# Reading a Nanobody Interface on Ribosome-Binding Factor A

The target is bacterial ribosome-binding factor A, a small protein that helps the small ribosomal subunit mature. The binder is a nanobody of 113 residues, numbered straight along its chain.

Target sequence: MKERRFQRLVETVRAEVEDILRTGIADPRLGFITITRVKLSPDATHAFIFYSTLGTDDERRQSQDAVESAKGYARRLLAERMSLRTVPELHFIHDTSIEEGEEVLRIMRNLGRNDG

Starting nanobody sequence: QVQLQESGGGLVQAGGSLRLSCAASGNISSSYPMGWYRQAPGKEREFVAAINGGGSTRYADSVKGRFTISRDNAKNTVYLQMNSLKPEDTAVYYCASGGTHYWGQGTQVTVSS

The two are predicted to dock like this:
Amino acid sequence: MKERRFQRLVETVRAEVEDILRTGIADPRLGFITITRVKLSPDATHAFIFYSTLGTDDERRQSQDAVESAKGYARRLLAERMSLRTVPELHFIHDTSIEEGEEVLRIMRNLGRNDG
Amino acid sequence: QVQLQESGGGLVQAGGSLRLSCAASGNISSSYPMGWYRQAPGKEREFVAAINGGGSTRYADSVKGRFTISRDNAKNTVYLQMNSLKPEDTAVYYCASGGTHYWGQGTQVTVSS
Repeated sequence: MKERRFQRLVETVRAEVEDILRTGIADPRLGFITITRVKLSPDATHAFIFYSTLGTDDERRQSQDAVESAKGYARRLLAERMSLRTVPELHFIHDTSIEEGEEVLRIMRNLGRNDG
Repeated sequence: QVQLQESGGGLVQAGGSLRLSCAASGNISSSYPMGWYRQAPGKEREFVAAINGGGSTRYADSVKGRFTISRDNAKNTVYLQMNSLKPEDTAVYYCASGGTHYWGQGTQVTVSS
């Protein structure tokens, strides 16, 4: 996939997922979440959606639970909005540290290795 | 990138009031939640209040009824009105946004006896 086309796809996935979480799912626990970055696997079959949240420790945990509960439905809404042969699997990652970012990169390498 | 600038701190007597401001700039959206955390010497940073783009609010139990968060989306600015201040409210207050993981310098609030 050409680099410009790939970057436009990343931006499209980000915009659609942001809209789905803000307006497409009626769960108030999602109201304090911000998508901070999005990455796609090289073959665009996996999307890594990084997010942050504000609140007390309990409220942040509830928001994370809401994201995990919503991801299957979010993927279905994404599929409805995008005319693609392949809709990426969504992986929601709480954006907290370099160590968690390193774990995501390791996971992405493993997926690419098997396709290899 | 989001940049946050806190202001409005100072020294106040117990029972008094202060209003903190936080101006946000850079790659900012009015849909991003914004809020306040605080840190007293020797303690962990703790949540104080937040407001999302739709105007919904969250407050720590220790400040409910005394503090009010609000925002002006046209100015990308969030405010914290702090009333009935207590010595235990003494801390550096940091603005927070969903768009950044970086803390600014903060603004010192000191509540005397």

Every structure here, and every gain, loss or tie, is a computed estimate, not a laboratory measurement.

In the starting model, the nanobody sits over the target's Phe32 and Leu54. From the first binding loop (CDR1), Tyr32 rests on Thr34 and Pro33 on Phe32 and Leu54. In CDR2, Ala50 touches the same pair, Ser56 touches Phe32, and Asn52 touches Phe32 while its side chain hydrogen-bonds to Gly31's backbone. Arg58 lies against Phe32 and Glu59 and hydrogen-bonds to Ser63 and to Leu54's backbone. In CDR3, Gly98's backbone bonds to Ser52, and His101 meets Asp95. Framework residue Phe47 covers Gly55 and Thr56.

## 1. Gly35Met, Ile51Trp and Asn52Tyr

Gly35 and Ile51 only graze Leu54 and Phe32, while Asn52 bonds to Gly31's backbone and lies on Phe32. Do these three substitutions damage predicted binding to the target?

They do, and the predicted loss is large; the working design stays as it was. The model finds no placement it trusts, so no new contacts can be read. Three bulkier side chains probably crowd a closely fitted surface.

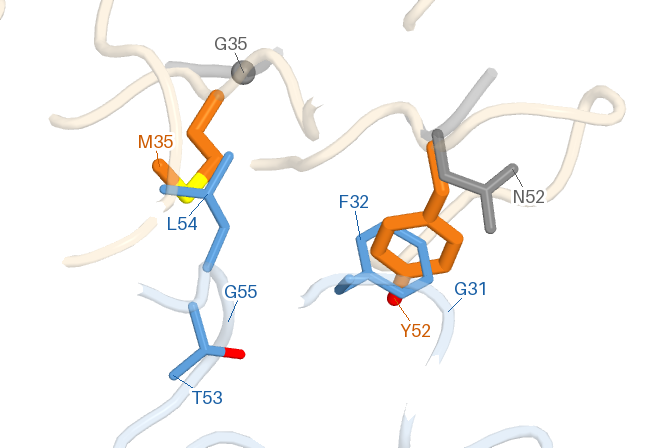
Asn52Tyr and Gly35Met near target residues Gly31, Phe32 and Leu54, laid onto the earlier pose, with old side chains gray, new ones orange and the target's blue. Throughout, dashed lines are the polar contacts of just the one model drawn; the description keeps to bonds found in a majority of the models.

## 2. Gly98Ala and His101Asp

Gly98 offers a backbone hydrogen bond to Ser52, and His101 bonds to Asp95. Would this design be expected to bind better or worse than the working design?

Worse, by prediction, so the working design is kept. Ala98 now rests on Ser52 and Thr53, and Asp101 forms a salt bridge with Arg60. The pose shifts: Tyr37 gains contacts with Gly55, Thr56 and Glu59, but Phe47 loses Gly55 and Thr56, and Ala50 loses Leu54. The new salt bridge apparently doesn't repay those losses.

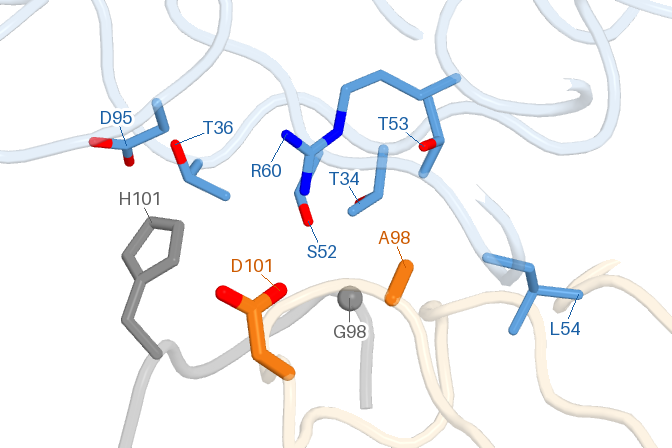
Gly98Ala and His101Asp, with target residues including Ser52, Thr53, Arg60 and Asp95.

## 3. Pro33Met and Ala50Met

Both old residues touch Phe32 and Leu54. Can the double methionine design out-bind the working design in the model?

No, it is predicted to fall far short, and the working design is unchanged. No reliable pose emerges. Methionine is greasy enough for these neighbors, so its extra size and flexibility are the likelier trouble.

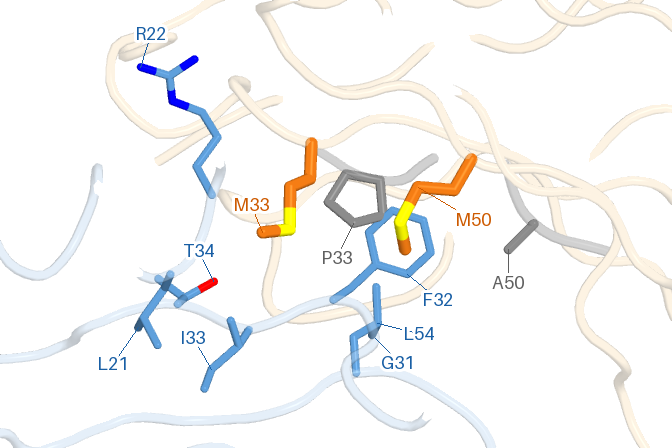
Pro33Met and Ala50Met near target residues Phe32, Thr34 and Leu54.

## 4. Ala50Ile and Arg58Pro

Ala50 touches Phe32 and Leu54. Arg58 lies on Phe32 and Glu59 and hydrogen-bonds to Ser63 and Leu54's backbone. Is predicted binding damaged by this pair?

Yes, severely, so the working design carries on. The model can't place the variant with confidence. Proline has neither arginine's charge nor its hydrogen-bonding side chain, which probably matters beside Glu59, though Ala50Ile may share the blame.

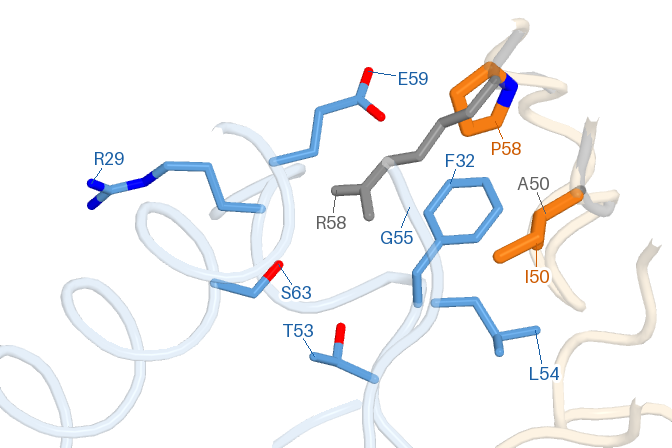
Arg58Pro and Ala50Ile near target residues Phe32, Leu54, Glu59 and Ser63, laid onto the earlier pose.

## 5. Pro33Thr, Ile51Pro and Gly99Arg

Pro33 sits on Phe32 and Leu54; Ile51 and Gly99 make only passing contact with Phe32 and Thr34. Would the triple variant be predicted to bind better or worse than the working design?

Much worse, and it is set aside. The interface can't be modelled dependably. One plausible strain is Gly99Arg, which puts a long, charged side chain where there was none.

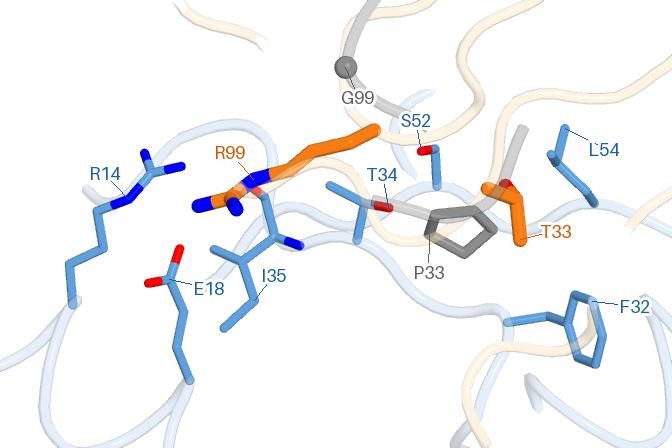
Pro33Thr and Gly99Arg near target residues Phe32, Thr34 and Leu54, laid onto the earlier pose.

## 6. Tyr32Phe, Gly35Arg and Gly98Trp

Tyr32 rests on Thr34, Gly35 just reaches Leu54, and Gly98 bonds to Ser52 through its backbone. Can this design out-bind the working design, as computed?

No; it trails by a wide predicted margin, and the working design holds. Again the pose is too uncertain to interpret. Tyr32Phe is a small change, so the two large side chains replacing glycines are the likelier problem.

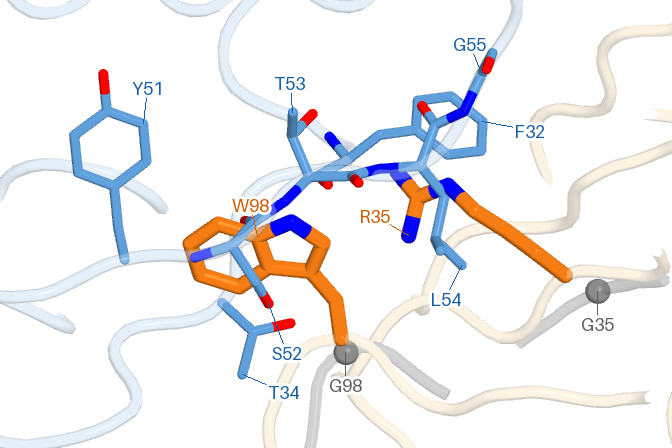
Gly98Trp and Gly35Arg near target residues Thr34, Ser52 and Leu54, laid onto the earlier pose.

## 7. Asn52Gly, Arg58Gly and His101Arg

Asn52 bonds to Gly31's backbone, Arg58 reaches Glu59, Ser63 and Leu54's backbone, and His101 bonds to Asp95. Do these substitutions damage predicted binding?

They do, heavily, and the working design remains. No trustworthy contacts survive. Arg101 could in principle suit acidic Asp95, but the two glycines strip away side chains that were hydrogen-bonding to the target, a likely cost.

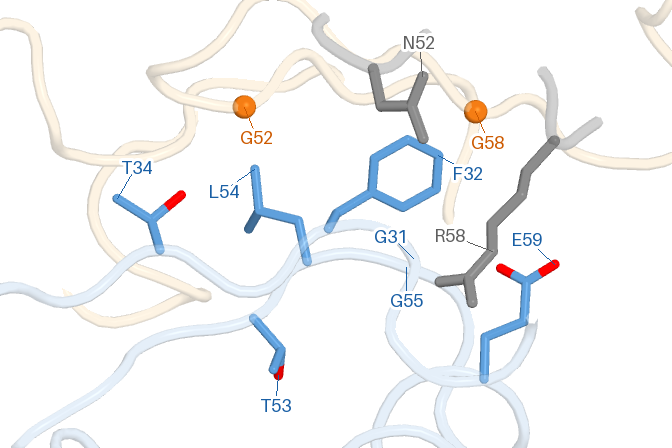
Arg58Gly and Asn52Gly near target residues Gly31, Phe32, Leu54 and Glu59.

## 8. Ser56Ala and Gly98Gln

Ser56 rests on Phe32, and Gly98's backbone bonds to Ser52. Would this design be predicted to bind better or worse than the working design?

Better, and it becomes the working design. Ala56 stays on Phe32, while Gln98 lies on Thr34. Thr100's backbone now bonds to Ser52, and His101 touches Thr36, though Pro33 loses Leu54. Alanine, lacking serine's hydroxyl, may suit greasy Phe32 better, but the pair can't be separated.

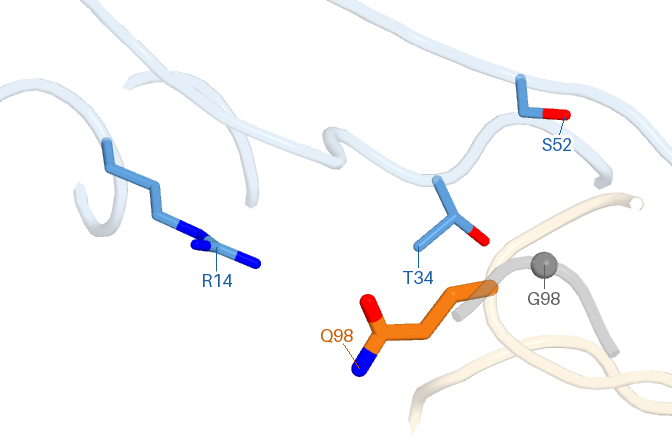
Gly98Gln, with target residues Arg14, Thr34 and Ser52.

## 9. Asn52Ile, Ala56Pro and Gly99Ala

Asn52 bonds to Gly31's backbone, Ala56 sits on Phe32, and Gly99 brushes several residues, Thr34 and Ser52 among them. Can the new variant out-bind the working design in the model?

No, it falls far behind by prediction, and nothing is carried forward. Ile52 touches Gly31 and Phe32 but can't replace asparagine's side-chain hydrogen bond, which may be costly. Pro56 keeps Phe32. Ala99's backbone bonds to Thr34 and Ser52, while Thr100 loses its Ser52 bond. So many surviving contacts leave the size of the drop unexplained.

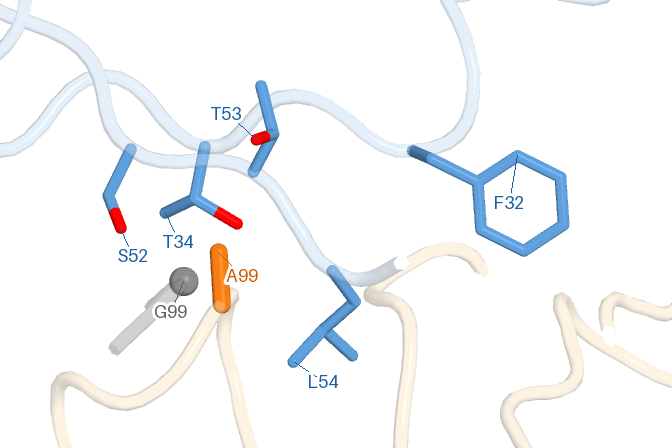
Gly99Ala near target residues Thr34, Ser52 and Thr53.

## 10. Ile51Phe and Gln98Asp

Ile51 grazes Phe32, and Gln98 lies on Thr34. Is predicted binding damaged by this pair?

It is, by a large margin, so the working design stands. Phe51 and Asp98 keep their predecessors' contacts, but the pose shifts. Ser31 leaves Arg22, Asn52 loses its bond to Gly31's backbone, and Thr100 loses Ser52. Those losses fit the result, without showing which substitution causes them.

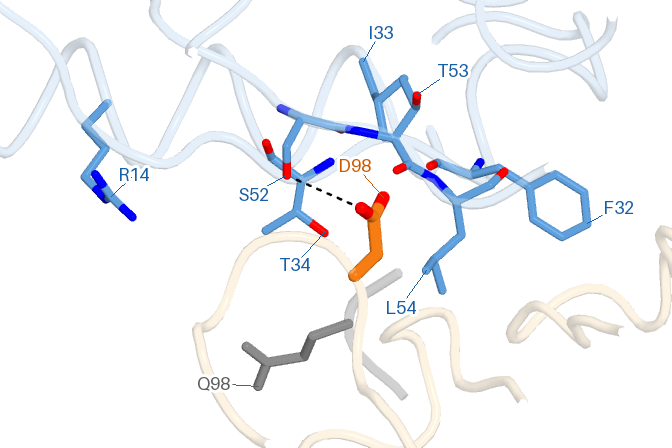
Gln98Asp near target residues Thr34, Ser52 and Thr53.

## 11. Ala50Ile, Ile51Tyr and Ala96Arg

Ala50 touches Phe32 and Leu54, while Ile51 and Ala96 barely meet those residues. Would this design be expected to bind better or worse than the working design?

Far worse, in the model's estimate, and it is dropped. The nanobody takes up a different pose. Ile50 touches Gly31 and Phe32 but not Leu54, Tyr51 has no lasting contact, and Arg96 lies on Phe32. The added bulk probably prevents the original fit.

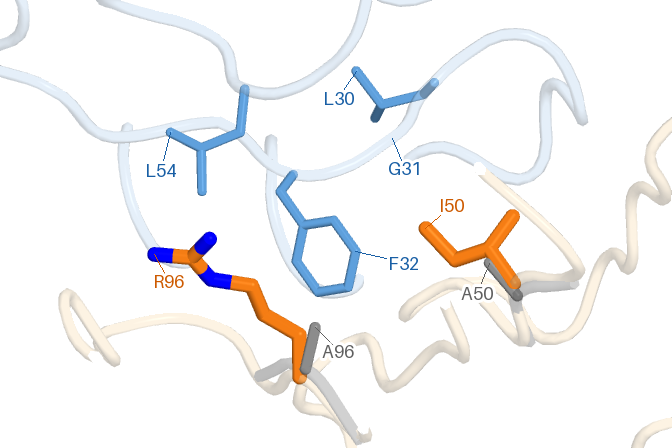
Ala50Ile and Ala96Arg near target residues Gly31, Phe32 and Leu54, with the old binder laid onto the new pose.

## 12. Gln98Ala and His101Asp

Gln98 rests on Thr34 and His101 on Thr36. Can this design out-bind the working design, by prediction?

No, it falls well short, and the working design continues. Ala98 and Asp101 appeared together earlier, with a salt bridge to Arg60; here no confident placement forms at all. The contacts don't explain why.

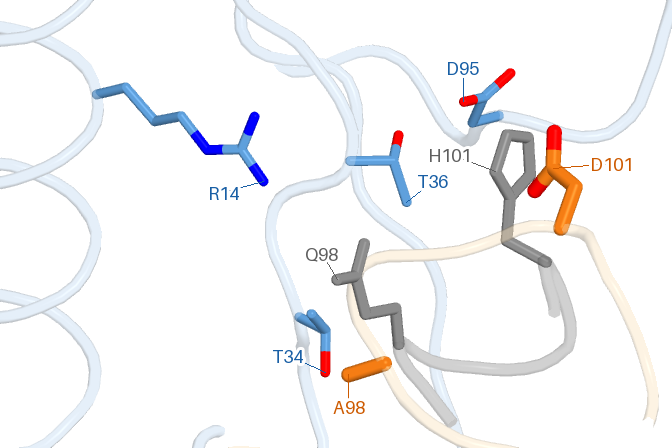
His101Asp and Gln98Ala near target residues Thr34, Thr36 and Asp95, laid onto the earlier pose.

## 13. Ile51Ser and Arg58Ser

Ile51 skims Phe32; Arg58 touches Phe32 and Glu59 and hydrogen-bonds to Ser63 and Leu54's backbone. Do these substitutions damage predicted binding?

Yes, clearly, and the working design is retained. Ser51 still skims Phe32. Ser58 keeps Phe32 and hydrogen-bonds to Glu59, but the bonds to Ser63 and Leu54 vanish. Serine is probably too short to do arginine's whole job.

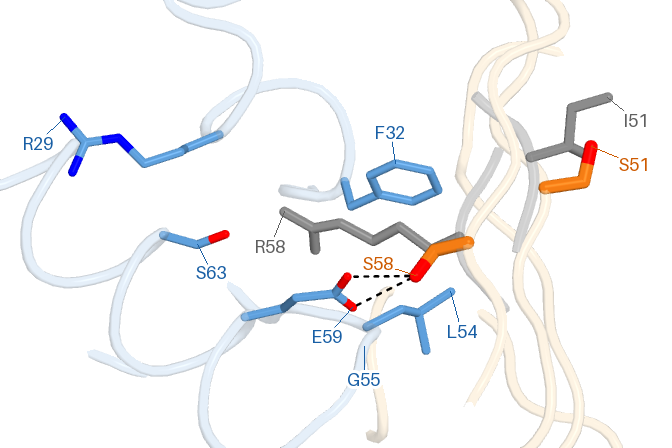
Arg58Ser and Ile51Ser near target residues Phe32, Leu54, Glu59 and Ser63.

## 14. Tyr32Thr and Pro33Glu

Tyr32 lies on Thr34, and Pro33 on Phe32. Would this variant be predicted to bind better or worse than the working design?

Worse, so it goes no further. Thr32 finds no stable partner, yet Glu33 touches Phe32 and Leu54 and hydrogen-bonds to Thr34, including its backbone. The contact list alone would suggest a gain; placing a negative charge against greasy residues may carry a hidden cost.

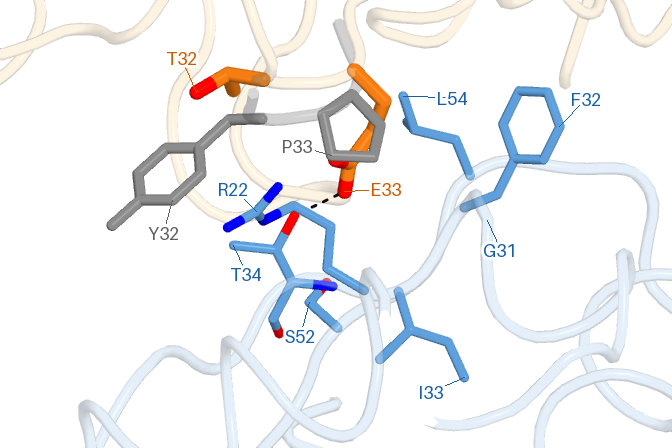
Pro33Glu and Tyr32Thr near target residues Phe32, Thr34 and Leu54.

## 15. Ala50Tyr, Arg58Tyr and Ala96Pro

Ala50 sits on Phe32 and Leu54, Arg58 contacts Phe32, Glu59, Ser63 and Leu54's backbone, and Ala96 barely reaches Leu54. Can this design out-bind the working design in the model?

No, it is predicted to be far weaker, and the working design persists. No dependable pose appears. Tyrosine is much larger than Ala50 and lacks Arg58's positive charge, so both changes could plausibly hurt.

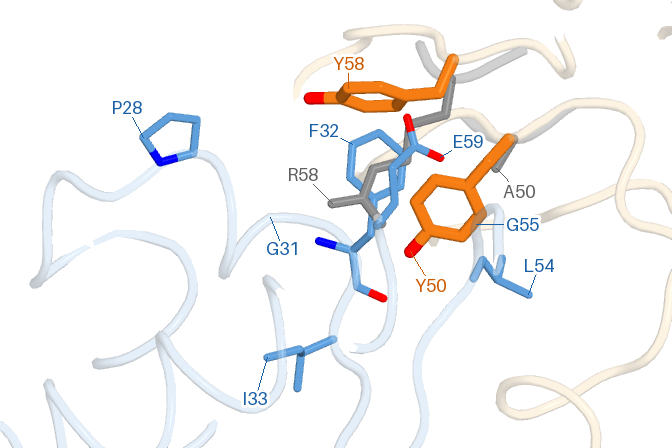
Arg58Tyr and Ala50Tyr near target residues Phe32, Leu54 and Glu59, laid onto the earlier pose.

## 16. Tyr32Ser and Arg58Ser

Tyr32 rests on Thr34, and Arg58 holds its contacts with Phe32, Glu59, Ser63 and Leu54's backbone. Is predicted binding damaged?

It is, badly, and the working design is unchanged. Ser32 only grazes Thr34, and Ser58 keeps just Phe32. The pose shifts, costing Ser31 its contact with Arg22, Tyr37 with Leu54, and Ala56 with Phe32. Losing arginine's reach and charge is a likely contributor.

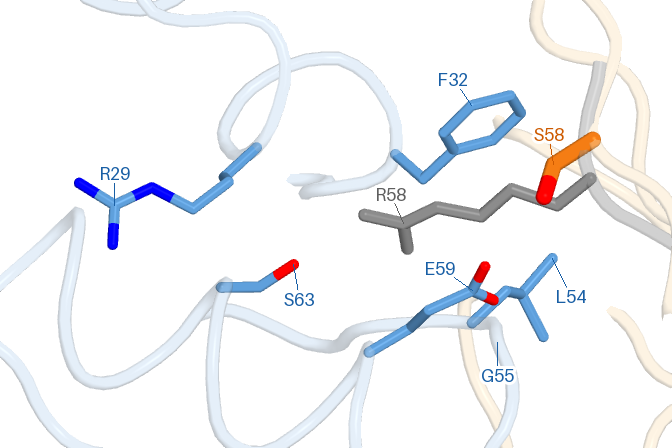
Arg58Ser near target residues Phe32, Leu54, Glu59 and Ser63.

## 17. Ser31Phe, Tyr32Asp and Gln98Gly

Ser31 lies on Arg22, while Tyr32 and Gln98 both rest on Thr34. Would this design be predicted to bind better or worse than the working design?

Better, and it replaces the working design. Phe31 stays on Arg22, Asp32 barely meets Thr34, and Gly98 lightly touches Thr34, Thr36 and Ser52. Phenylalanine's larger aromatic surface against Arg22 may help, but no variant isolates it from the other two substitutions.

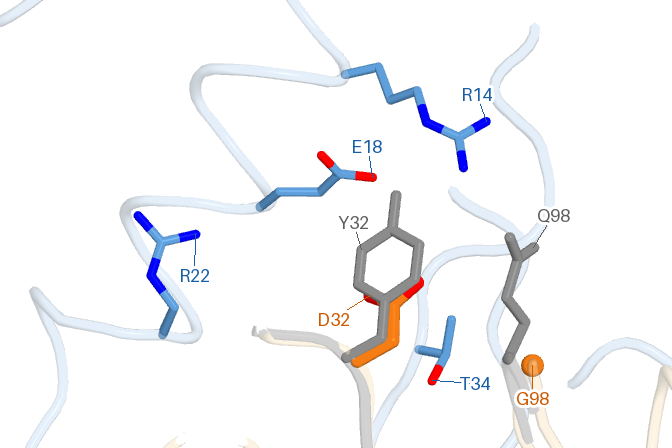
Gln98Gly and Tyr32Asp, with target residues Arg14, Glu18, Arg22 and Thr34.

## The final design

The last working design is the best overall, with a large predicted gain over the start. It differs there by Ser31Phe, Tyr32Asp and Ser56Ala; position 98 is glycine again.

Final nanobody sequence: QVQLQESGGGLVQAGGSLRLSCAASGNISSFDPMGWYRQAPGKEREFVAAINGGGATRYADSVKGRFTISRDNAKNTVYLQMNSLKPEDTAVYYCASGGTHYWGQGTQVTVSS

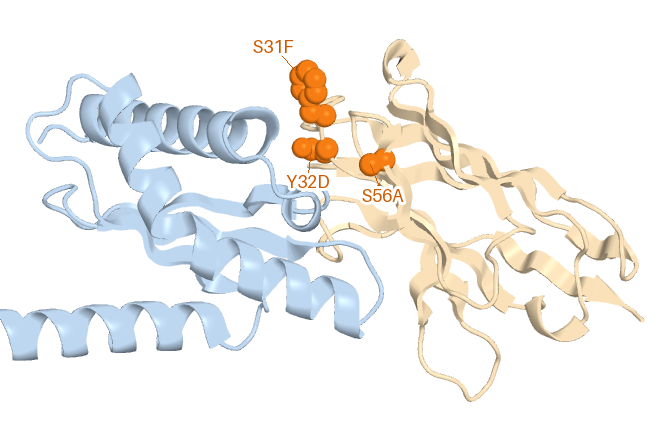
The whole final complex, with the target pale blue, the binder pale orange and the side chains that differ from the start shown as orange spheres.

## What this target wants from a binder

The predictions favor a compact, mostly greasy surface over the target's Phe32 and Leu54, framed by a few precise hydrogen bonds.

Keep Arg58: its long, charged side chain serves Glu59, Ser63 and Leu54's backbone, and proline, glycine, serine and tyrosine all came with losses. Keep Asn52 for Gly31's backbone; tyrosine, glycine and isoleucine accompanied large drops. Keep position 50 small, since methionine, isoleucine and tyrosine all fared badly. Proline remains the best choice seen at 33, and small alanine works at 56. Each of these lessons is tentative, because the substitutions always came in groups.

Position 31 can hold an aromatic residue against Arg22. Position 32 doesn't need its tyrosine, as aspartate appears in the best design. Position 98 accepts glycine or glutamine in the improved designs, while His101 is best left alone: aspartate and arginine both came with losses.

Avoid bulk at Gly35 and Gly99, and don't judge by contact counts alone: several designs gained contacts and were still predicted to bind worse.